# Side-chain replacements in a minibinder for a DUF3168 protein

The target is a DUF3168 domain-containing protein from a Caulobacteraceae bacterium.

Target sequence: MSLPEAPEAFLFQRLTSQTAVSSLVGQRVFPLIAPTGTPLPLVVFQRTNVDRPRSLTGNVGNPVVTLQLTTYGTSYTSVKQIARAVRLAVDNWTGTTANVTIQRTTITGESDGVEMPQDDQMLPYYTVEQTYDFRINEAT

Starting binder: SYMENLRLYKKYADAIYKYDKKGDAEGIMKALREFHEKMKDKSPEILFYMIWYVFQIAMEAKKEGTKESLEMSDALLKLLKELSQ

Modelled complex:
């Protein structure tokens, strides 16, 4: 088995190794949906798009992968703090993992949210959604 | 539907999270095999995220480096190789 060639691997490793992020969320970075019972704060990521440009000679091997990161927390101030730490760790980054070169990451969107649980005894939770484009160089 | 597949993903992710907290590698592997069988013909994309989640668990266990966690990592990585064909 080979590790999937994916910016998701970079993202997980980056968020859990950068102290500015990991001191706030620990290892609570999950794909798709966080497990029930996971304490807040936490981060979830999901791939939302892949753009594969073409040239006159065919595929150029430089897709742009879009990942959406959602930070969940118990206060507005704390989720904004975490989102800032995530942005500073992830945005405008360049480097190589084992199977993929990231030419550049670019934050393209950020929006704040609040969720009011239907159970009146549960407190609201806050979210920040951040969208990042990862321009990568795939081996052909 | 997509929402049904997400509900199934969450069910198995919840189970795997609990097994991981107990250090129960056998529980994780059983849950992953069941999910693979149920999801492989429905949504390869969602199956990929479960495989990635278990891979993350294996990598964190390997980083921890105790005898027990290395054994868990090795078992999980072997299963992931088997399921990836």
């Amino acid at each position: 088995m080979s590790l999937p060639e994916a910016p998701e691997a970079f993202l997980f490793q980056r968020l859990t190794s950068q102290t500015a992020v990991s001191s706030l969320v620990g290892q609570r970075v999950f794909p798709l949906i966080a497990p029930t019972g996971t304490p807040l704060p936490l981060v979830v990521f999901q791939r939302t798009n892949v753009d594969r440009p073409r040239s006159l000679t065919g595929n150029v091997g430089n897709p742009v992968v879009t990942l959406q990161l959602t930070t969940y927390g118990t206060s507005y101030t704390s989720v904004k703090q975490i989102a800032r730490a995530v942005r500073l760790a992830v945005d405008n980054w360049t480097g190589t993992t084992a199977n993929v070169t990231i030419q550049r990451t670019t934050i393209t969107g950020e929006s704040d949210g609040v969720e009011m649980p239907q159970d009146d005894q549960m407190l609201p939770y806050y979210t920040v959604e951040q969208t990042y484009d990862f321009r990568i160089n795939e081996a052909t | 539907s997509y929402m049904e597949n997400l509900r199934l993903y969450k069910k198995y992710a919840d189970a795997i999270y609990k097994y991981d907290k107990k250090g129960d590698a056998e529980g994780i592997m059983k849950a992953l095999r069941e999910f693979h069988e149920k999801m492989k013909d429905k949504s390869p994309e969602i199956l990929f995220y479960m495989i990635w989640y278990v891979f993350q668990i294996a990598m964190e266990a390997k980083k921890e480096g105790t005898k027990e966690s290395l054994e868990m990592s090795d078992a999980l990585l072997k299963l992931l190789k088997e399921l990836s064909q």

All structures and changes in binding described here are computed predictions, not measurements.

## Y49L and L77V

Binder Y49, on helix 3, rests against target P31 and L32 and hydrogen bonds to the backbone of target R47. Binder L77, on helix 4, makes no lasting target contact. Replacing them with leucine and valine is predicted to destabilize the complex severely compared with the start.

The binder can no longer be placed reliably on the target. Losing the tyrosine is the likelier cause, since it sits at the interface, but the pair leaves that open.

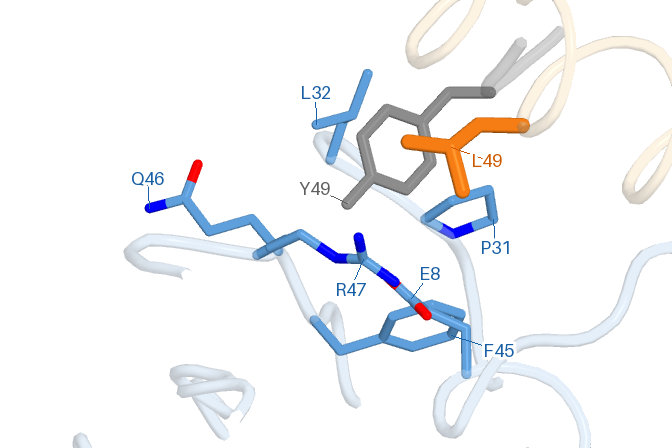
Y49L near target P31, L32 and R47, with the old side chain in gray, the new one in orange and target residues in blue. Dashes in these pictures mark polar contacts in a single prediction; a bond that most other predictions lack is treated as absent in the text.

## F55Q and E60D

On helix 3, F55 touches target L3 and E60 touches target F12. Making the first a polar glutamine and shortening the second to aspartate leaves predicted affinity about the same, and the starting design stays.

Q55 only grazes target P4, and D60 has no regular partner. Binder Y49 gains a hydrogen bond to target E8, while W52 trades target A9 for F12, which may offset the losses.

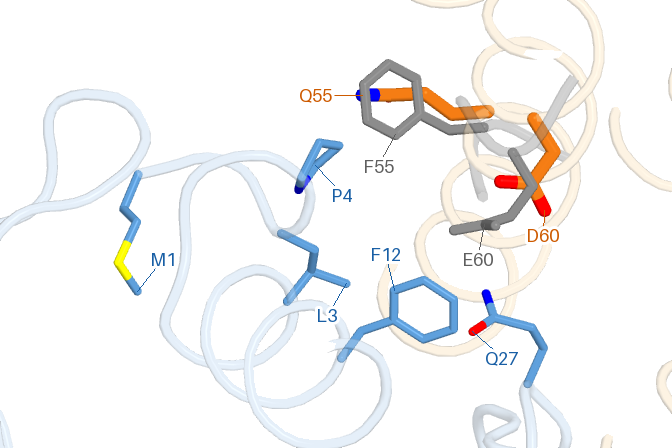
F55Q and E60D with target L3, P4, F12 and Q27.

## Y9V

Y9, on binder helix 1, hydrogen bonds to the backbone of target P31 and lies against target L32 and I33. Its replacement with valine is computed to be highly unfavorable.

No dependable binding arrangement emerges. Valine is short and has no hydroxyl, which suggests that this target loop needs the tyrosine's reach, its hydrogen bond or both.

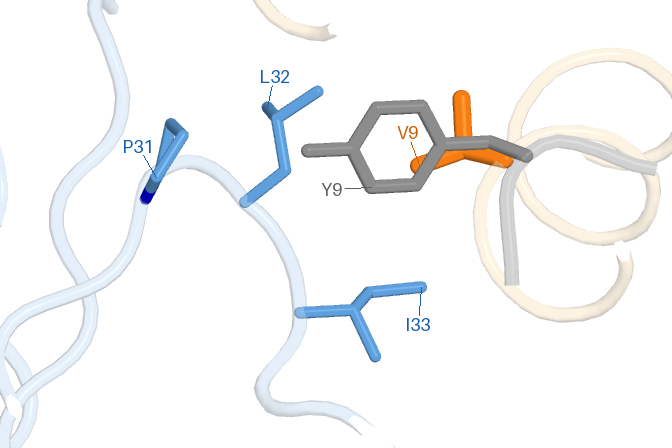
Y9V beside target P31, L32 and I33.

## E60V

Binder E60, a charged residue against the ring of target F12, now becomes valine. Predicted affinity is much higher, making this the best design so far.

V60 keeps the F12 contact and adds target Q27. Binder M59 also meets F12, and binder Y53 reaches target P35. A small nonpolar group probably suits this aromatic surface better than a carboxylate, which is costly to shield from water. V60 is carried forward.

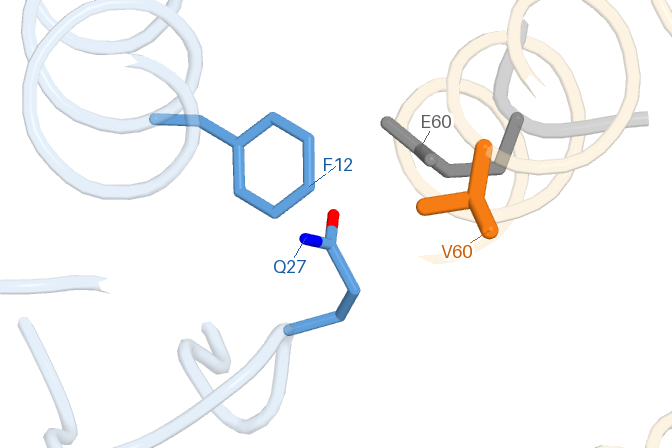
E60V with target F12 and Q27.

## Y9Q and V60K

Glutamine replaces binder Y9, which holds the target loop at P31 to I33, and lysine replaces V60, which touches target F12 and Q27. The result is far inferior by the score to the best design so far.

Its position on the target is too uncertain to assign contacts. Either replacement could be responsible: glutamine, like valine, lacks the ring of Y9, and lysine returns a charge to position 60.

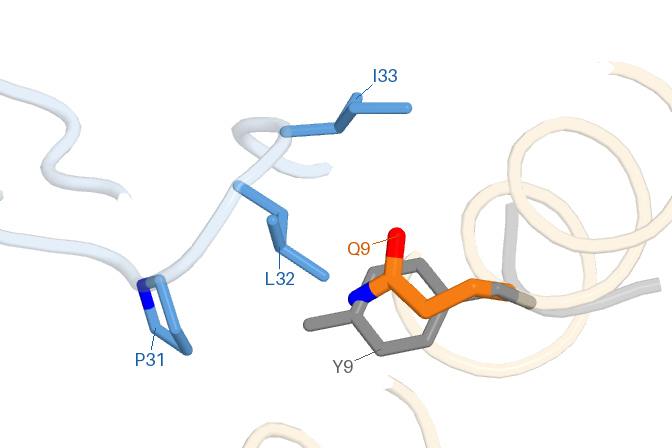
Y9Q next to target P31, L32 and I33.

## Q56W

In the best design so far, Q56 on helix 3 touches target F12 and hydrogen bonds to the backbone of target V29. Tryptophan here is predicted to be very harmful.

W56 contacts target F12, F30, P31 and F45, but the hydrogen bond is gone. Binder W52 also loses target E8, and M59 loses target F12. The large ring seems to buy its contacts at the expense of a polar bond and its neighbors' fit.

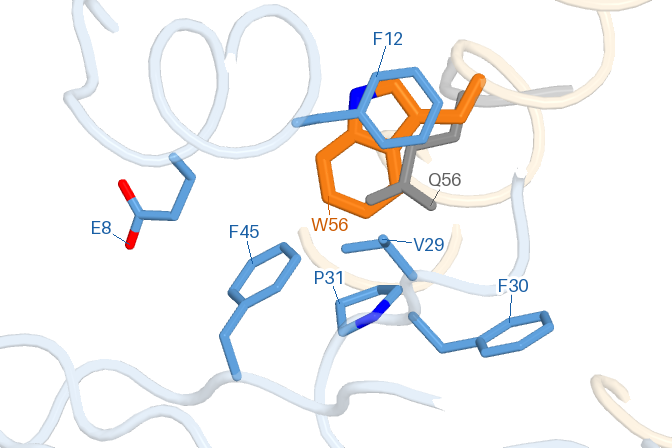
Q56W among target F12, V29, F30, P31 and F45.

## L6F and Y53L

Binder L6, on helix 1, touches target L32, while Y53 spans target F30, P31 and P35. Enlarging the first to phenylalanine and reducing the second to leucine gives much lower predicted affinity.

F6 adds target I33 and binder F48 gains target L3, but L53 retains only P31, and binder Y17 loses target T38. The thinner coverage at position 53 is a plausible cause, though F6 may share the blame.

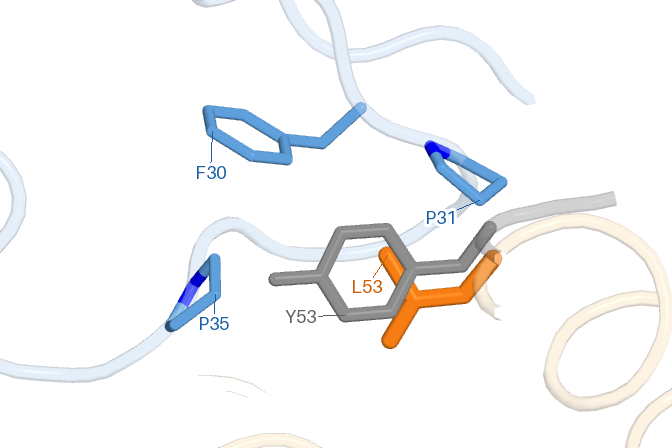
Y53L with target F30, P31 and P35.

## Y49F

This replacement removes only the hydroxyl of binder Y49, which currently touches target P31, L32 and Q46 and bonds to the R47 backbone. It is computed to be strongly unfavorable.

F49 keeps those neighbors and adds target F45, but makes no hydrogen bond, and binder V60 loses target F12. A ring in this spot apparently needs its polar tip, and broader packing does not compensate.

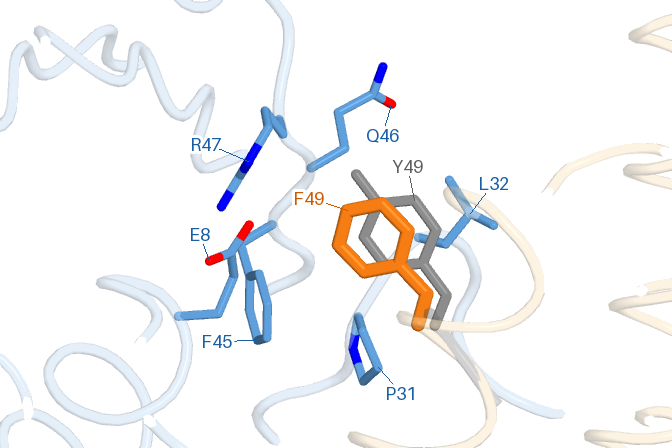
Y49F among target P31, L32, F45, Q46 and R47.

## K10E and F55Y

K10, on binder helix 1, hydrogen bonds to target T36, and F55 leans on target L3. Reversing the lysine's charge while adding a hydroxyl to the phenylalanine is predicted to destabilize the complex greatly.

E10 loses the bond and merely brushes target I33, whereas Y55 still meets L3. Binder Q56 gains target F45, but Y17 and Y53 lose target T38 and P35, respectively. The contacts point toward K10E, although it is not tested alone.

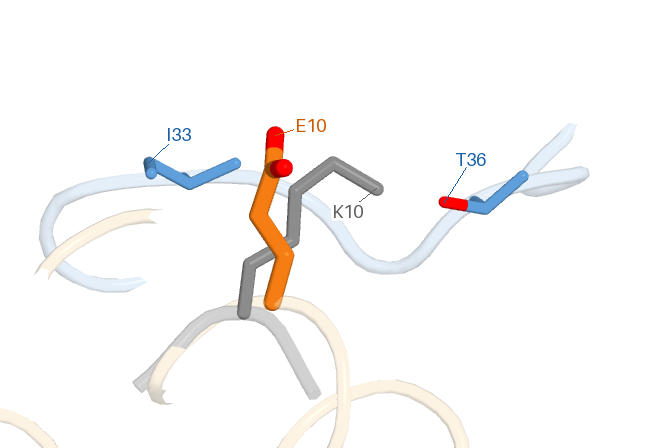
K10E near target I33 and T36.

## W52I and L77T

Binder W52, on helix 3, lies against target L3, A6, E8 and A9, while L77 has no consistent target partner. Their replacement with isoleucine and threonine is predicted to be helpful, and both join V60 in the best design so far.

I52 keeps target E8 and engages P31 and F45, while T77 stays out of the interface. The smaller side chain may let helix 3 seat more comfortably, but an indirect effect of T77 cannot be excluded.

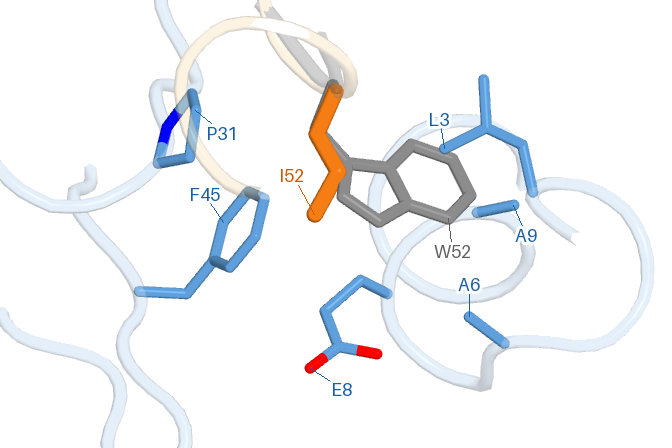
W52I with target L3, A6, E8, A9, P31 and F45.

## K10A and Y53E

Alanine replaces binder K10, which touches target I33 and bonds to T36. Glutamate replaces binder Y53, which covers target F30, P31 and P35. Predicted affinity is far lower than for the best design so far.

A10 hardly reaches I33, and E53 keeps only P31. Both losses could matter, since alanine cannot form the side-chain hydrogen bond and a carboxylate is a poor match for phenylalanine and proline rings.

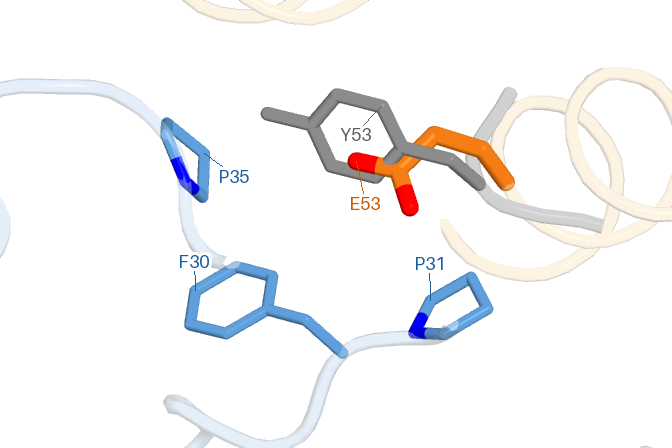
Y53E beside target F30, P31 and P35.

## I52V and F55I

Binder I52 contacts target E8, P31 and F45, and F55 contacts target L3. Trimming them to valine and isoleucine is predicted to be harmless but no real gain, so neither replacement is kept.

V52 holds the same partners, I55 shifts to target P4, and binder Y53 loses target P35. Neither edited position appears to demand an exact shape.

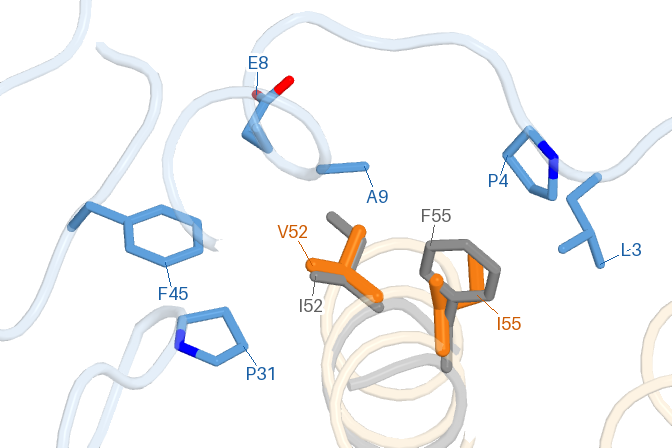
I52V and F55I with target L3, P4, E8, P31 and F45.

## Y49N and I51M

Asparagine replaces binder Y49, with its contacts to target P31, L32 and Q46 and its bond to the R47 backbone. Methionine replaces I51, a helix 3 residue touching target M1 and L3. The pair is predicted to stabilize the complex and is carried into a new best design so far.

N49 touches P31 and L32 without the R47 bond, and M51 keeps L3. Binder I52 gains target L3, and F55 gains target A9. Helix 3 may settle closer to the target's N-terminal end, though neither replacement can be credited alone. The R47 bond is evidently dispensable in this setting.

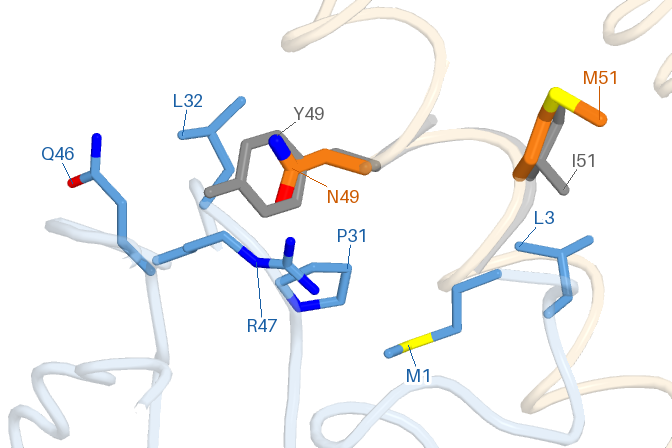
Y49N and I51M with target M1, L3, P31, L32, Q46 and R47.

## K30E and F55L

K30, on binder helix 2, has no persistent target contact, while F55 now touches target L3, P4 and A9. With glutamate and leucine in their places, the design is about level by the score and is not adopted.

E30 remains off the interface, L55 keeps only L3, and binder F48 picks up target R47. Once again, the ring at position 55 seems optional.

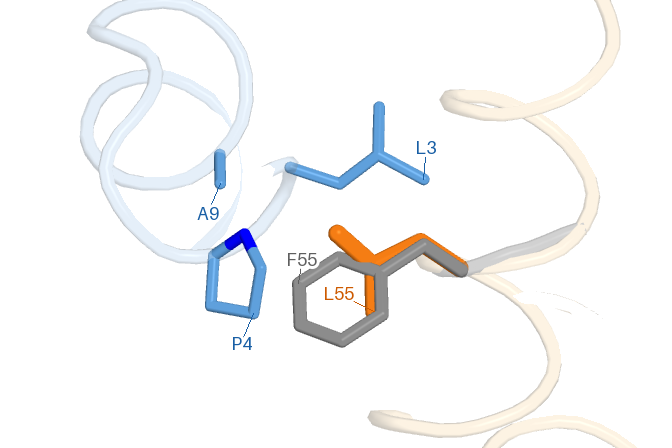
F55L near target L3, P4 and A9.

## I52G

Glycine removes the whole side chain of binder I52, which meets target L3, E8, P31 and F45. The replacement is computed to be roughly neutral, and isoleucine stays.

G52 has only a glancing contact with L3, and binder F48 loses target E8. The contacts do not explain why this costs so little. It hints that any benefit of W52I comes more from shedding bulk than from new packing.

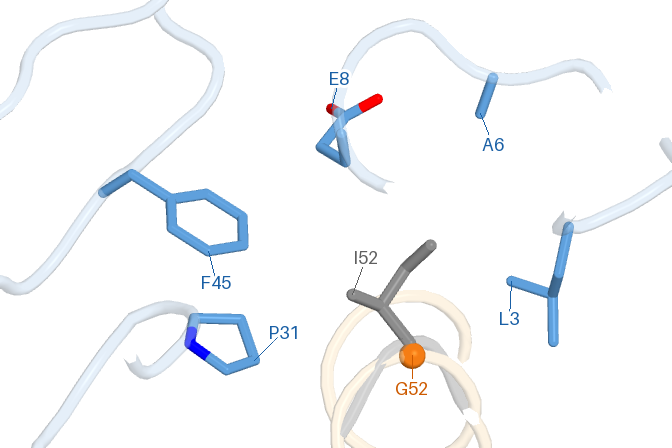
I52G among target L3, E8, P31 and F45.

## Y17I and N49M

Binder Y17, on helix 1, rests on target P35, and N49 touches target P31 and L32. Replacing them with isoleucine and methionine lowers predicted affinity, so both replacements are dropped.

I17 still meets P35 and M49 adds target E8, while binder F48 loses E8. The result fits a preference for a polar group at position 49, but the missing ring at 17 could also contribute.

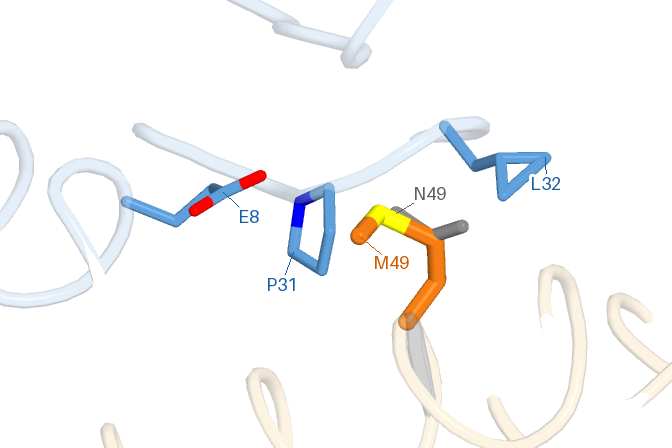
N49M with target E8, P31 and L32.

## The design with Y49N, I51M, W52I, E60V and L77T

The best design overall carries these five replacements. Its predicted affinity is much higher than that of the start, and its interface is modelled with confidence.

Final binder: SYMENLRLYKKYADAIYKYDKKGDAEGIMKALREFHEKMKDKSPEILFNMMIYVFQIAMVAKKEGTKESLEMSDALTKLLKELSQ

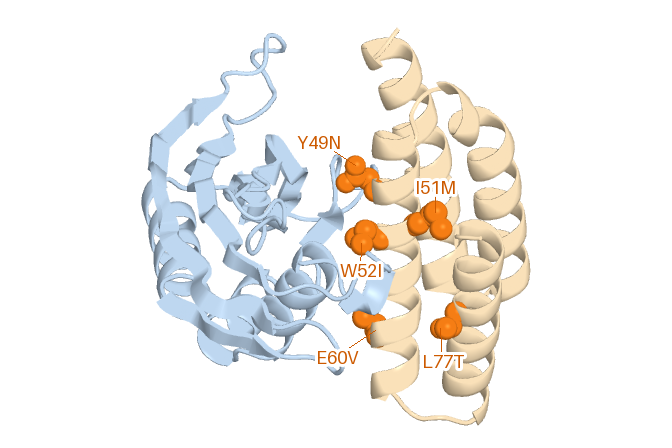
The whole final complex, with the target in pale blue, the binder in pale orange and side chains that differ from the start as orange spheres.

## What this target wants from a binder

The predictions favor a binder that holds the target's P31 to T36 stretch with helix 1. Tyrosine at binder position 9 has the clearest support, combining loop packing with a backbone hydrogen bond. Lysine at 10, bonded to target T36, also looks preferred, though that evidence comes from paired replacements. Binder L6, D14 and Y17 complete this face, with their individual importance untested.

On helix 3, the predictions favor a small nonpolar residue at 60 against target F12, and glutamine at 56 to bond with the target V29 backbone. Paired replacements suggest keeping tyrosine at 53 over target F30 and P31. Binder position 49 fares best with a polar group, as in tyrosine or in asparagine alongside M51. Positions 52 and 55 are forgiving and accept smaller side chains.

The predictions argue against shrinking binder Y9, putting tryptophan at 56 or leaving a charge at 60, and probably against a purely nonpolar residue at 49. Extra contacts alone are a poor guide: Q56W and Y49F each touch more of the target while giving up a backbone hydrogen bond, and both are predicted to bind much more weakly.